Fitting a minibinder to a DUF3783 protein

How does a small helical protein hold on to a surface that mixes greasy side chains, charges and bare backbone? This site posed that problem: helices bearing methionines, arginines and a glutamate lay beside a strand with hydrogen-bonding groups on offer. The target was a DUF3783 domain-containing protein from Filifactor alocis, possibly one domain of it.

Target sequence: MKKILLNGIDGIREDEIISTLKYFNLDQYASKITSSDLNQKVGYCLGIDGYVKENHNFSQDVSKIEFVFLAGLDRESVMNIINYMREHDIKRPIFSMITPTNIDWILGNLIEDVYEEHLMMTQGGESGK

Starting binder, 63 residues: MKERFYALYGRIKEIMEENIKVDVEELKEMLKEFKELAEKLEPQSALVLEIIEDFEEWIESLQ

Predicted complex (target, then binder):
């Protein structure tokens, strides 16, 4: 089961990201995150058996965070995508991969957490601005 | 464990970017610990995979 969830990716950026996925024959698995998805567990958003629609209270604005969630791809495949983008000077979104732990996270909380992680590793440990 | 992960990242990055002279075997042990912590912590960003590759390539270049 391969799924790719896109957040904050529109316009020219969508063209660049989708073209990258097409190069790897992965664009057919991509779909945009909806506002309702942000309040659901990752497993539900992926359509995984056993996950049901829930009622959660995520309300933060993550619409400007370029986030790509990857399920069903191994680390090598993910690194190939990342390295393709580096080689072609395509700005990389924040990539995240499914784990046995994060499948149960509320998607909005995952996006916020991964964004803070990204800031920690790219801006010397400062969170937020 | 998370604090150690970020401290180790910061230290290896500092050594690399500032060309601090450190024994290569010590760098290999630091990177080994960093990779072990990454596996246990399951960081959410795939950036960690990219960082590990960059550190491995850099340490290889010092030999």
């Amino acid at each position: 089961m391969k799924k790719i969830l896109l957040n904050g990716i529109d316009g020219i950026r969508e063209d660049e990201i989708i073209s990258t996925l097409k190069y790897f024959n992965l664009d057919q698995y991509a779909s945009k995150i909806t506002s309702s998805d942000l309040n659901q567990k990752v497993g539900y958003c992926l359509g995984i058996d056993g996950y049901v629609k829930e009622n959660h209270n995520f309300s933060q604005d993550v619409s400007k965070i370029e986030f790509v969630f990857l399920a069903g791809l191994d680390r090598e495949s993910v690194m190939n995508i990342i390295n393709y983008m580096r080689e072609h000077d395509i700005k990389r979104p924040i990539f995240s991969m499914i784990t046995p732990t994060n499948i149960d996270w509320i998607l909005g909380n995952l996006i916020e957490d991964v964004y803070e992680e990204h800031l920690m590793m790219t801006q010397g440990g400062e969170s937020g601005k | 464990m998370k604090e150690r992960f970020y401290a180790l990242y910061g230290r290896i990055k500092e050594i690399m970017e500032e060309n601090i002279k450190v024994d290569v075997e010590e760098l290999k042990e630091m990177l080994k610990e960093f990779k072990e912590l990454a596996e246990k912590l399951e960081p959410q960003s795939a950036l960690v995979l990219e960082i590990i590759e960059d550190f491995e390539e850099w340490i290889e270049s010092l030999q």

Every structure and outcome here came from computational prediction, and none from an assay. Each step made substitutions in the binder and was compared with the parent sequence, the best design up to then.

The first step, Tyr6→Trp, left predicted affinity about the same. Either ring, on the binder's first helix, rested against target Met120 and Met121, so the larger one found no new partner. Tyr6 stayed.

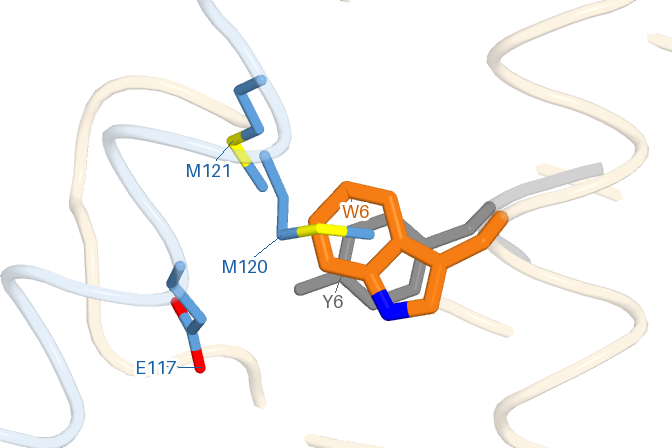
Tyr6→Trp near target Glu117, Met120 and Met121, with the old side chain gray, the new one orange and target residues blue. Here and below, any dashes link polar atoms that lie close in one sampled model; the text goes by what most predictions agree on, which may be fewer bonds.

Pro43→Tyr with Leu49→Trp was predicted to be harmless, but no better, and was dropped. In the binder's loop, Tyr43 gained a hydrogen bond to the backbone of target Glu117 and reached Met121. On the third helix, Trp49 simply inherited leucine's target partners, Arg75 and Met79, while binder Ile51 lost Met121.

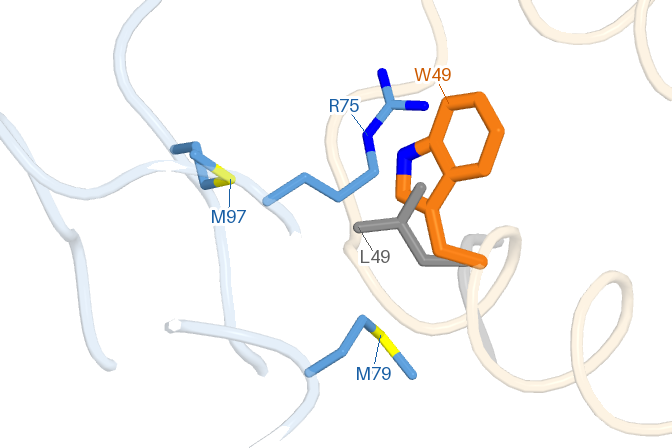
Leu49→Trp beside target Arg75, Met79 and Met97.

Leu47→Pro gave a poorer predicted binder, with no reliable placement on the target, and was discarded. Leucine had only grazed target His118, Met121 and Thr122. Proline lacks a backbone NH and restricts the chain, so it may have disturbed the start of the third helix.

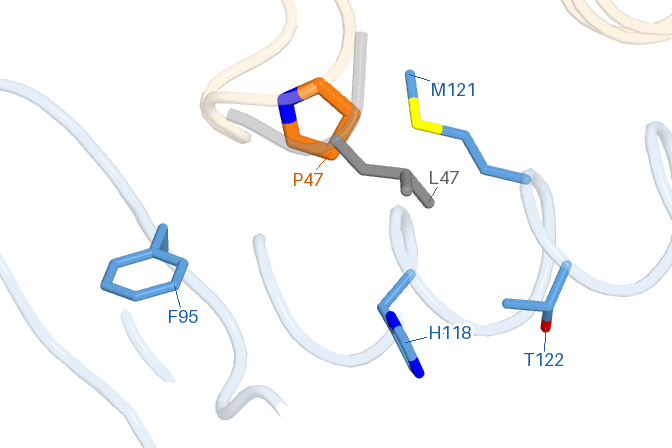
Leu47→Pro near target Phe95, His118, Met121 and Thr122.

With Tyr9→Glu, Ser45→Lys and Asp54→Ile together, predicted binding was far weaker and the complex became uncertain. Tyr9 had lain against target Met121 and hydrogen-bonded to its backbone, Ser45 had made a backbone hydrogen bond to target Glu117, and Asp54 had paired with target Arg86. The blame could not be divided, and all three were rejected.

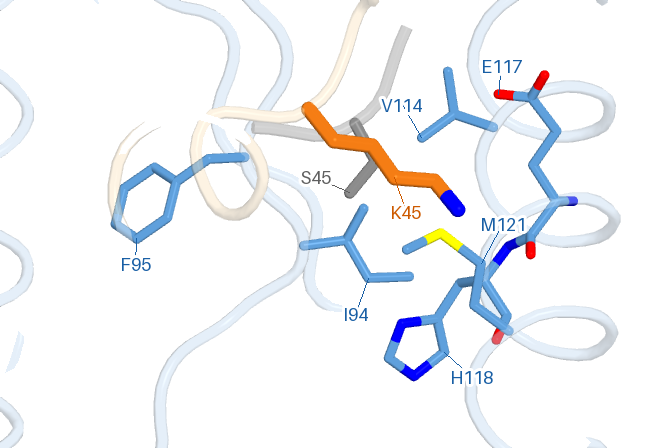
Ser45→Lys among target Ile94, Val114, Glu117, His118 and Met121.

Leu47→Val and Asp54→Asn made no real difference to predicted affinity and were not kept. Val47 and binder Ser45 both engaged target His118, while uncharged Asn54 gave up the salt bridge to target Arg86. That bridge was perhaps dispensable, or else the gains offset its loss.

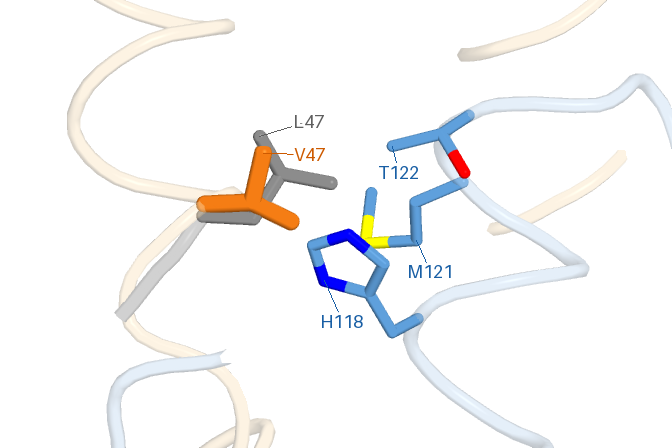
Leu47→Val beside target His118, Met121 and Thr122.

Glu39→Lys, on the second helix, was expected neither to help nor to hurt. Reversing the charge broke a salt bridge to target Arg75 and left lysine without a stable partner. The pair evidently counted for little, as is common where water competes for charges. The parent sequence stood.

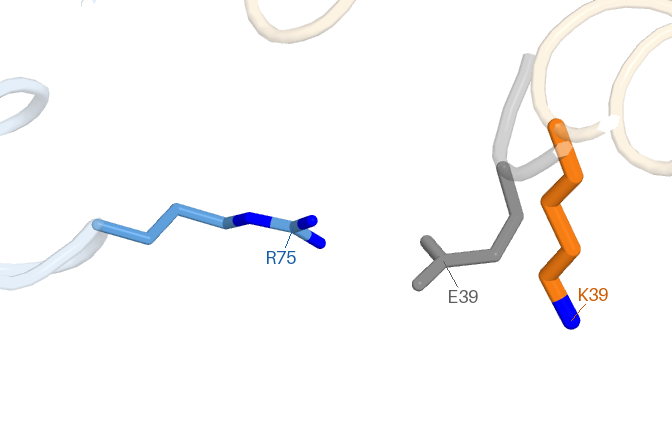
Glu39→Lys near target Arg75.

Next came Pro43→Ala, Gln44→Arg and Glu53→Thr, and predicted binding held level. Arg44 kept glutamine's backbone hydrogen bonds to target Ser96 and Glu117 and paired with Asp113, but let go of Asn102, Trp105 and Leu110. Ala43 stayed marginal, and Thr53 still touched target Met79. None was carried forward.

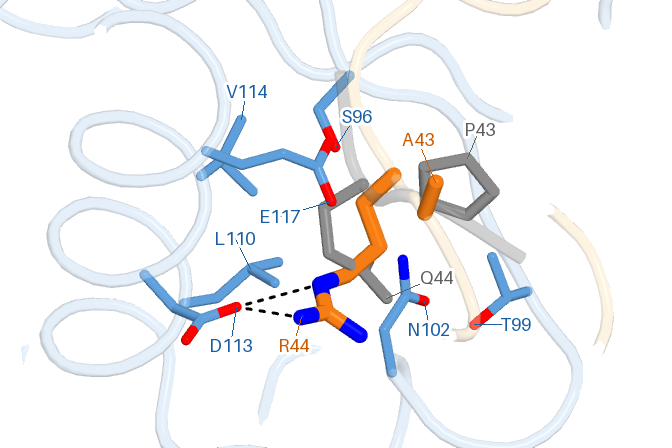
Gln44→Arg and Pro43→Ala with target Ser96, Asn102, Asp113, Val114 and Glu117.

Gln44→Asp with Glu50→Asn was predicted to be very harmful, left no trustworthy binding geometry, and was abandoned. Aspartate may have been repelled by target Glu117, which glutamine had contacted. Asn50, though, also replaced a side chain that lay on target Ile82 and paired with Arg92, so either could have been responsible.

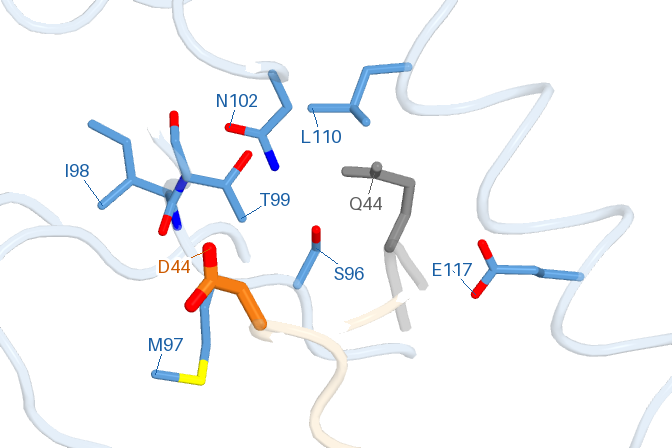
Gln44→Asp near target Ser96, Asn102 and Glu117, with the variant laid onto the earlier design's pose.

Gln44→Ser alone increased predicted affinity and became the parent sequence. Serine surrendered glutamine's packing on target Trp105, Leu110, Val114 and Glu117, but kept hydrogen bonds to Ser96 and Asn102 and added a backbone-to-backbone bond with Met97. Binder Ala46 also reached that methionine. The short polar side chain probably let the loop settle against the target's strand.

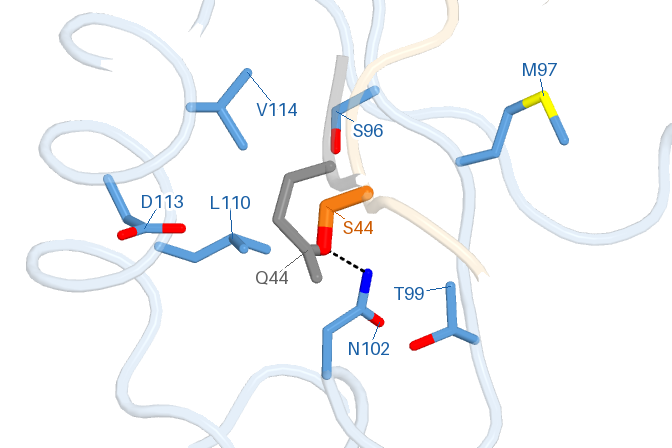
Gln44→Ser beside target Ser96, Met97, Asn102 and Val114.

Gly10→His, on the first helix, weakened predicted binding and was set aside. Where glycine had made no lasting contact, histidine touched target Gly124 and Gly125 and hydrogen-bonded to the latter's backbone. Binder Tyr6 lost a recently gained bond to target Glu117, but the contacts did not clearly explain the decline.

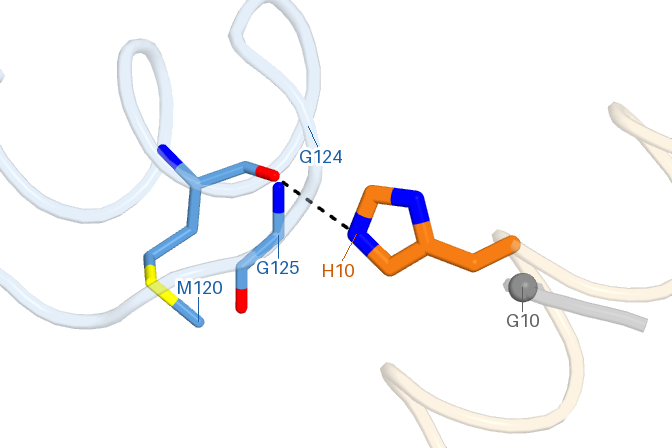
Gly10→His near target Met120, Gly124 and Gly125.

Ser45→His with Glu53→His produced a better predicted binder, and both were kept. Ser45 had by then only brushed the target, whereas His45 nestled among target Ile94, Val114, His118 and Met121 and hydrogen-bonded to His118. His53 stayed on target Met79 but lost glutamate's bond to Asn83. A ring able both to pack and to hydrogen-bond plausibly suited position 45, though its share was not isolated.

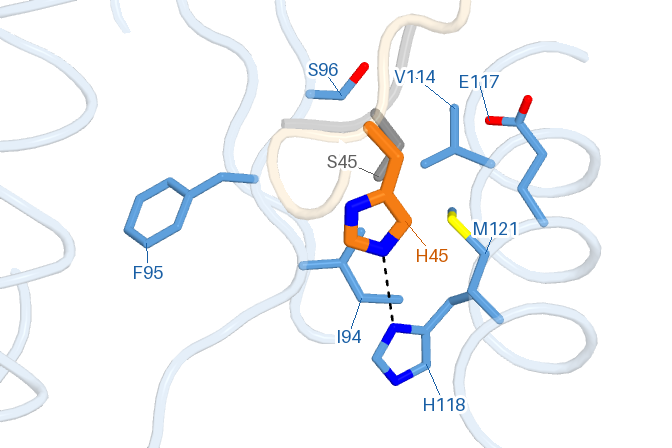
Ser45→His among target Ile94, Val114, His118 and Met121.

Predicted affinity decreased sharply with Ser44→Ala and His45→Gln, so both were rejected. Alanine retained the backbone bond to target Met97 but had no hydroxyl for Ser96. Glutamine hydrogen-bonded to target Glu117 and His118, yet lost Met121, as did binder Leu47. The hydroxyl, the ring or both seemed to matter.

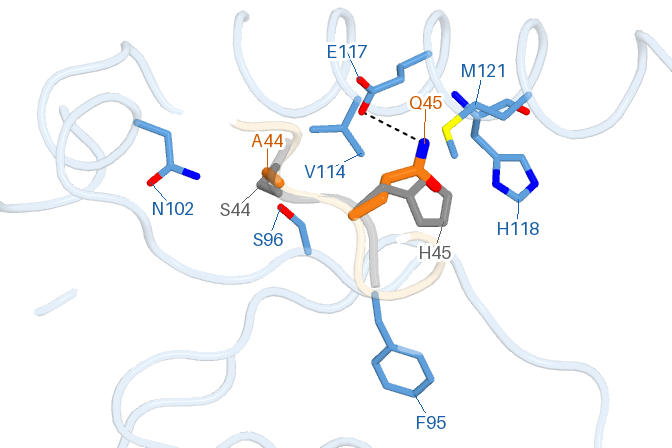
His45→Gln and Ser44→Ala with target Ser96, Val114, Glu117, His118 and Met121.

Tyr6→Asn and Ala46→Trp gave a much poorer predicted binder that could not be placed with confidence, and neither was retained. Asparagine removed the ring covering target Met120 and Met121. Tryptophan may have been too bulky where alanine had sat against target Phe95, bonded backbone to backbone. Their effects could not be separated.

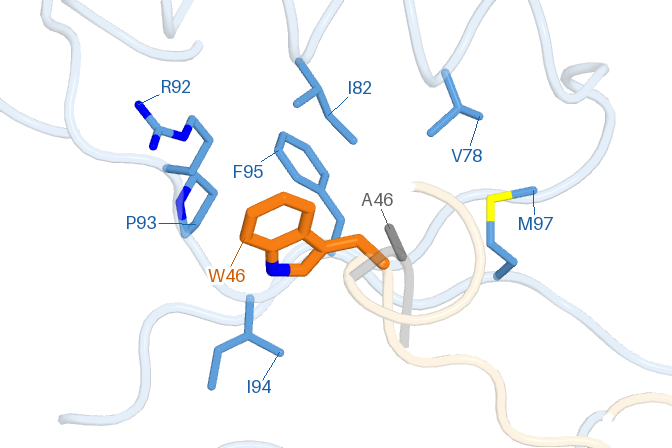
Ala46→Trp among target Val78, Ile82, Phe95 and Met97.

Gly10→His returned, now with Glu50→Ile, and predicted binding was stronger; the pair entered the parent sequence. This time His10 lay on target Met121 and hydrogen-bonded to the backbone of Met120. Ile50 gave up salt bridges to target Arg86 and Arg92 but packed against Ile82 and Arg92, a reasonable setting for a hydrocarbon. Since both the parent and histidine's contacts had changed from its earlier test, isoleucine could not take sole credit.

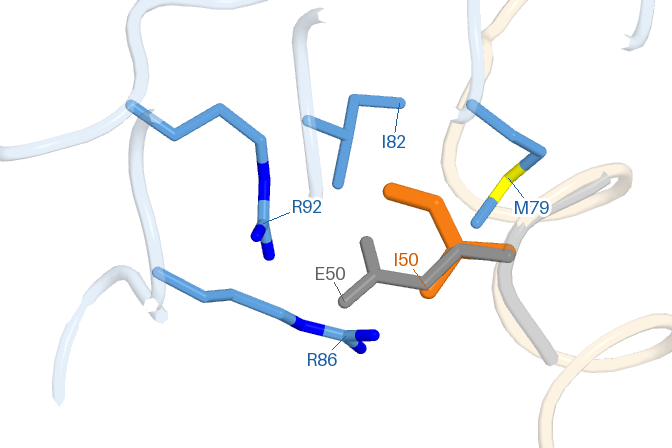
Glu50→Ile beside target Met79, Ile82, Arg86 and Arg92.

Ile12→Met, Glu42→Asp and Ala46→Val left predicted affinity essentially unchanged and were not adopted. Val46 extended alanine's contact with target Phe95 to Val78, Ile82, Ser96 and Met97. However, Asp42 traded a hydrogen bond to target Thr101 for packing on Thr99, and binder Leu49 lost Met97, so gains and losses may have cancelled. Position 12 stayed out of the interface.

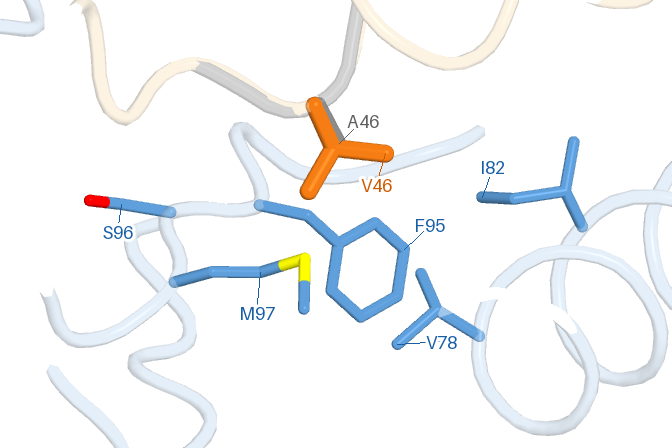
Ala46→Val among target Val78, Ile82, Phe95, Ser96 and Met97.

The combination of Tyr9→Trp, Pro43→Met and Ser44→Asn was expected to hurt, and the parent sequence remained. Trp9 added a hydrogen bond to the backbone of target Met121, and Met43 leaned on target Glu117. Asn44 kept a link to target Ser96 but lost the backbone pairing with Met97, a plausible though unproven cause.

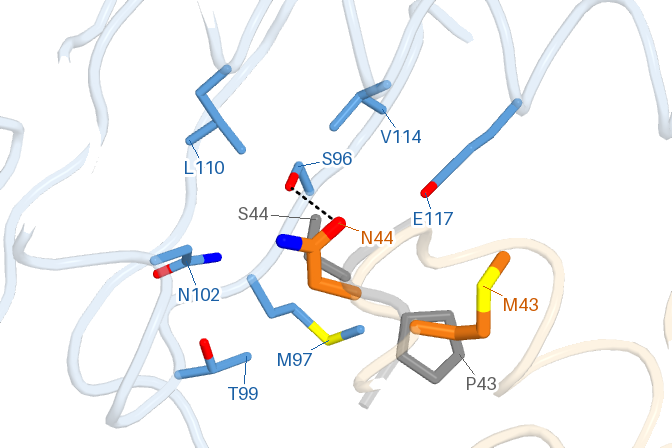
Ser44→Asn and Pro43→Met near target Ser96, Met97, Asn102 and Glu117.

Tyr6→Phe, Pro43→Ile and Ala46→Val were together predicted to be helpful, and all were carried forward. Val46 again filled the nonpolar space along the target's strand, this time with binder Glu42 bonded to target Thr101. Phe6 added target Glu117 to tyrosine's methionine contacts, and binder Lys2 formed a salt bridge to that glutamate, which Ile43, like proline, only skimmed. The gain belonged to the set.

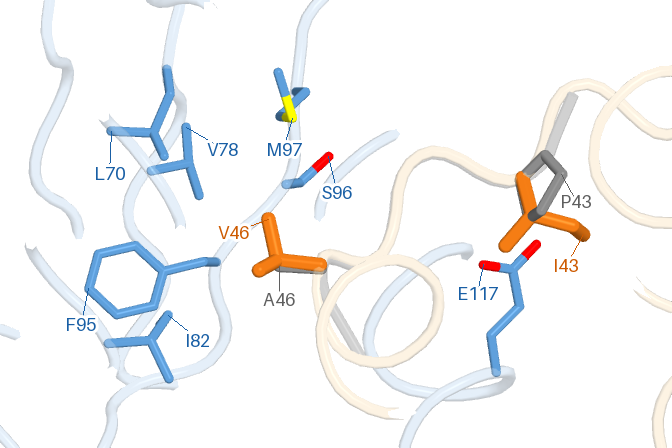
Ala46→Val and Pro43→Ile with target Val78, Ile82, Phe95, Met97 and Glu117.

Lys2→Trp with Ser44→Thr lowered predicted affinity and was discarded. Tryptophan still touched target Glu117 but could not pair with its charge. Threonine preserved serine's hydrogen bonds and reached target Thr99, while binder Phe6 lost Glu117 and binder Glu42 lost the backbone of Thr101. The missing charge or the extra methyl could have been the cause.

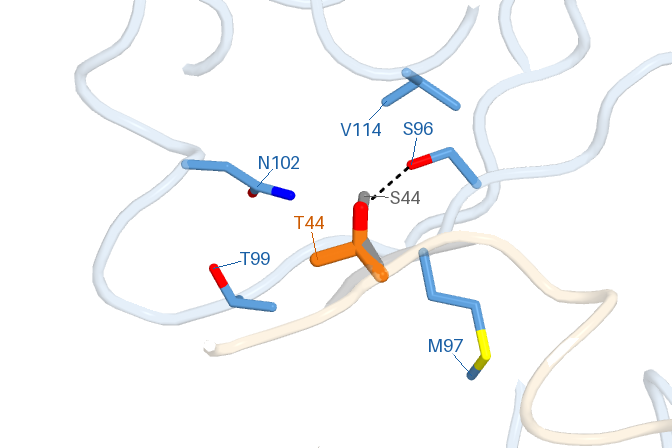
Ser44→Thr beside target Ser96, Met97, Thr99 and Asn102.

The best design overall was therefore the one formed by adding Phe6, Ile43 and Val46 to His10, Ser44, His45, Ile50 and His53. It was a far better predicted binder than the start, with a confidently modelled interface.

Final binder: MKERFFALYHRIKEIMEENIKVDVEELKEMLKEFKELAEKLEISHVLVLIIIHDFEEWIESLQ

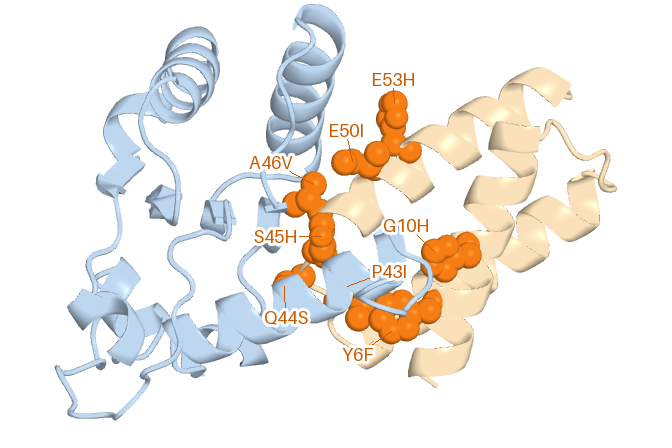
The whole final complex, with the target pale blue, the binder pale orange and side chains that differ from the start as orange spheres.

What, then, did this target want? The predictions favored a binder that paired its backbone with target Met97 and Phe95 through positions 44 and 46. Small, polar serine at 44 had the clearest support. The favored combinations put histidine at 45 against target His118, a compact hydrophobic residue at 46, and nonpolar side chains at 49 and 50 toward target Val78 and Ile82. On the first helix, they placed rings at 5, 6, 9 and 10 around target Met120 and Met121, and a positive charge at 2 for target Glu117. The salt bridges from positions 39 and 54 appeared less important.

The predictions argued against proline at 47 and, with the caution that these came in combinations, against Asp, Ala, Asn or Thr at 44, Lys or Gln at 45, Trp at 46, and removing the rings at 6 and 9. Extra contacts alone did not ensure stronger predicted binding; a close fit along the target's strand seemed to count for more.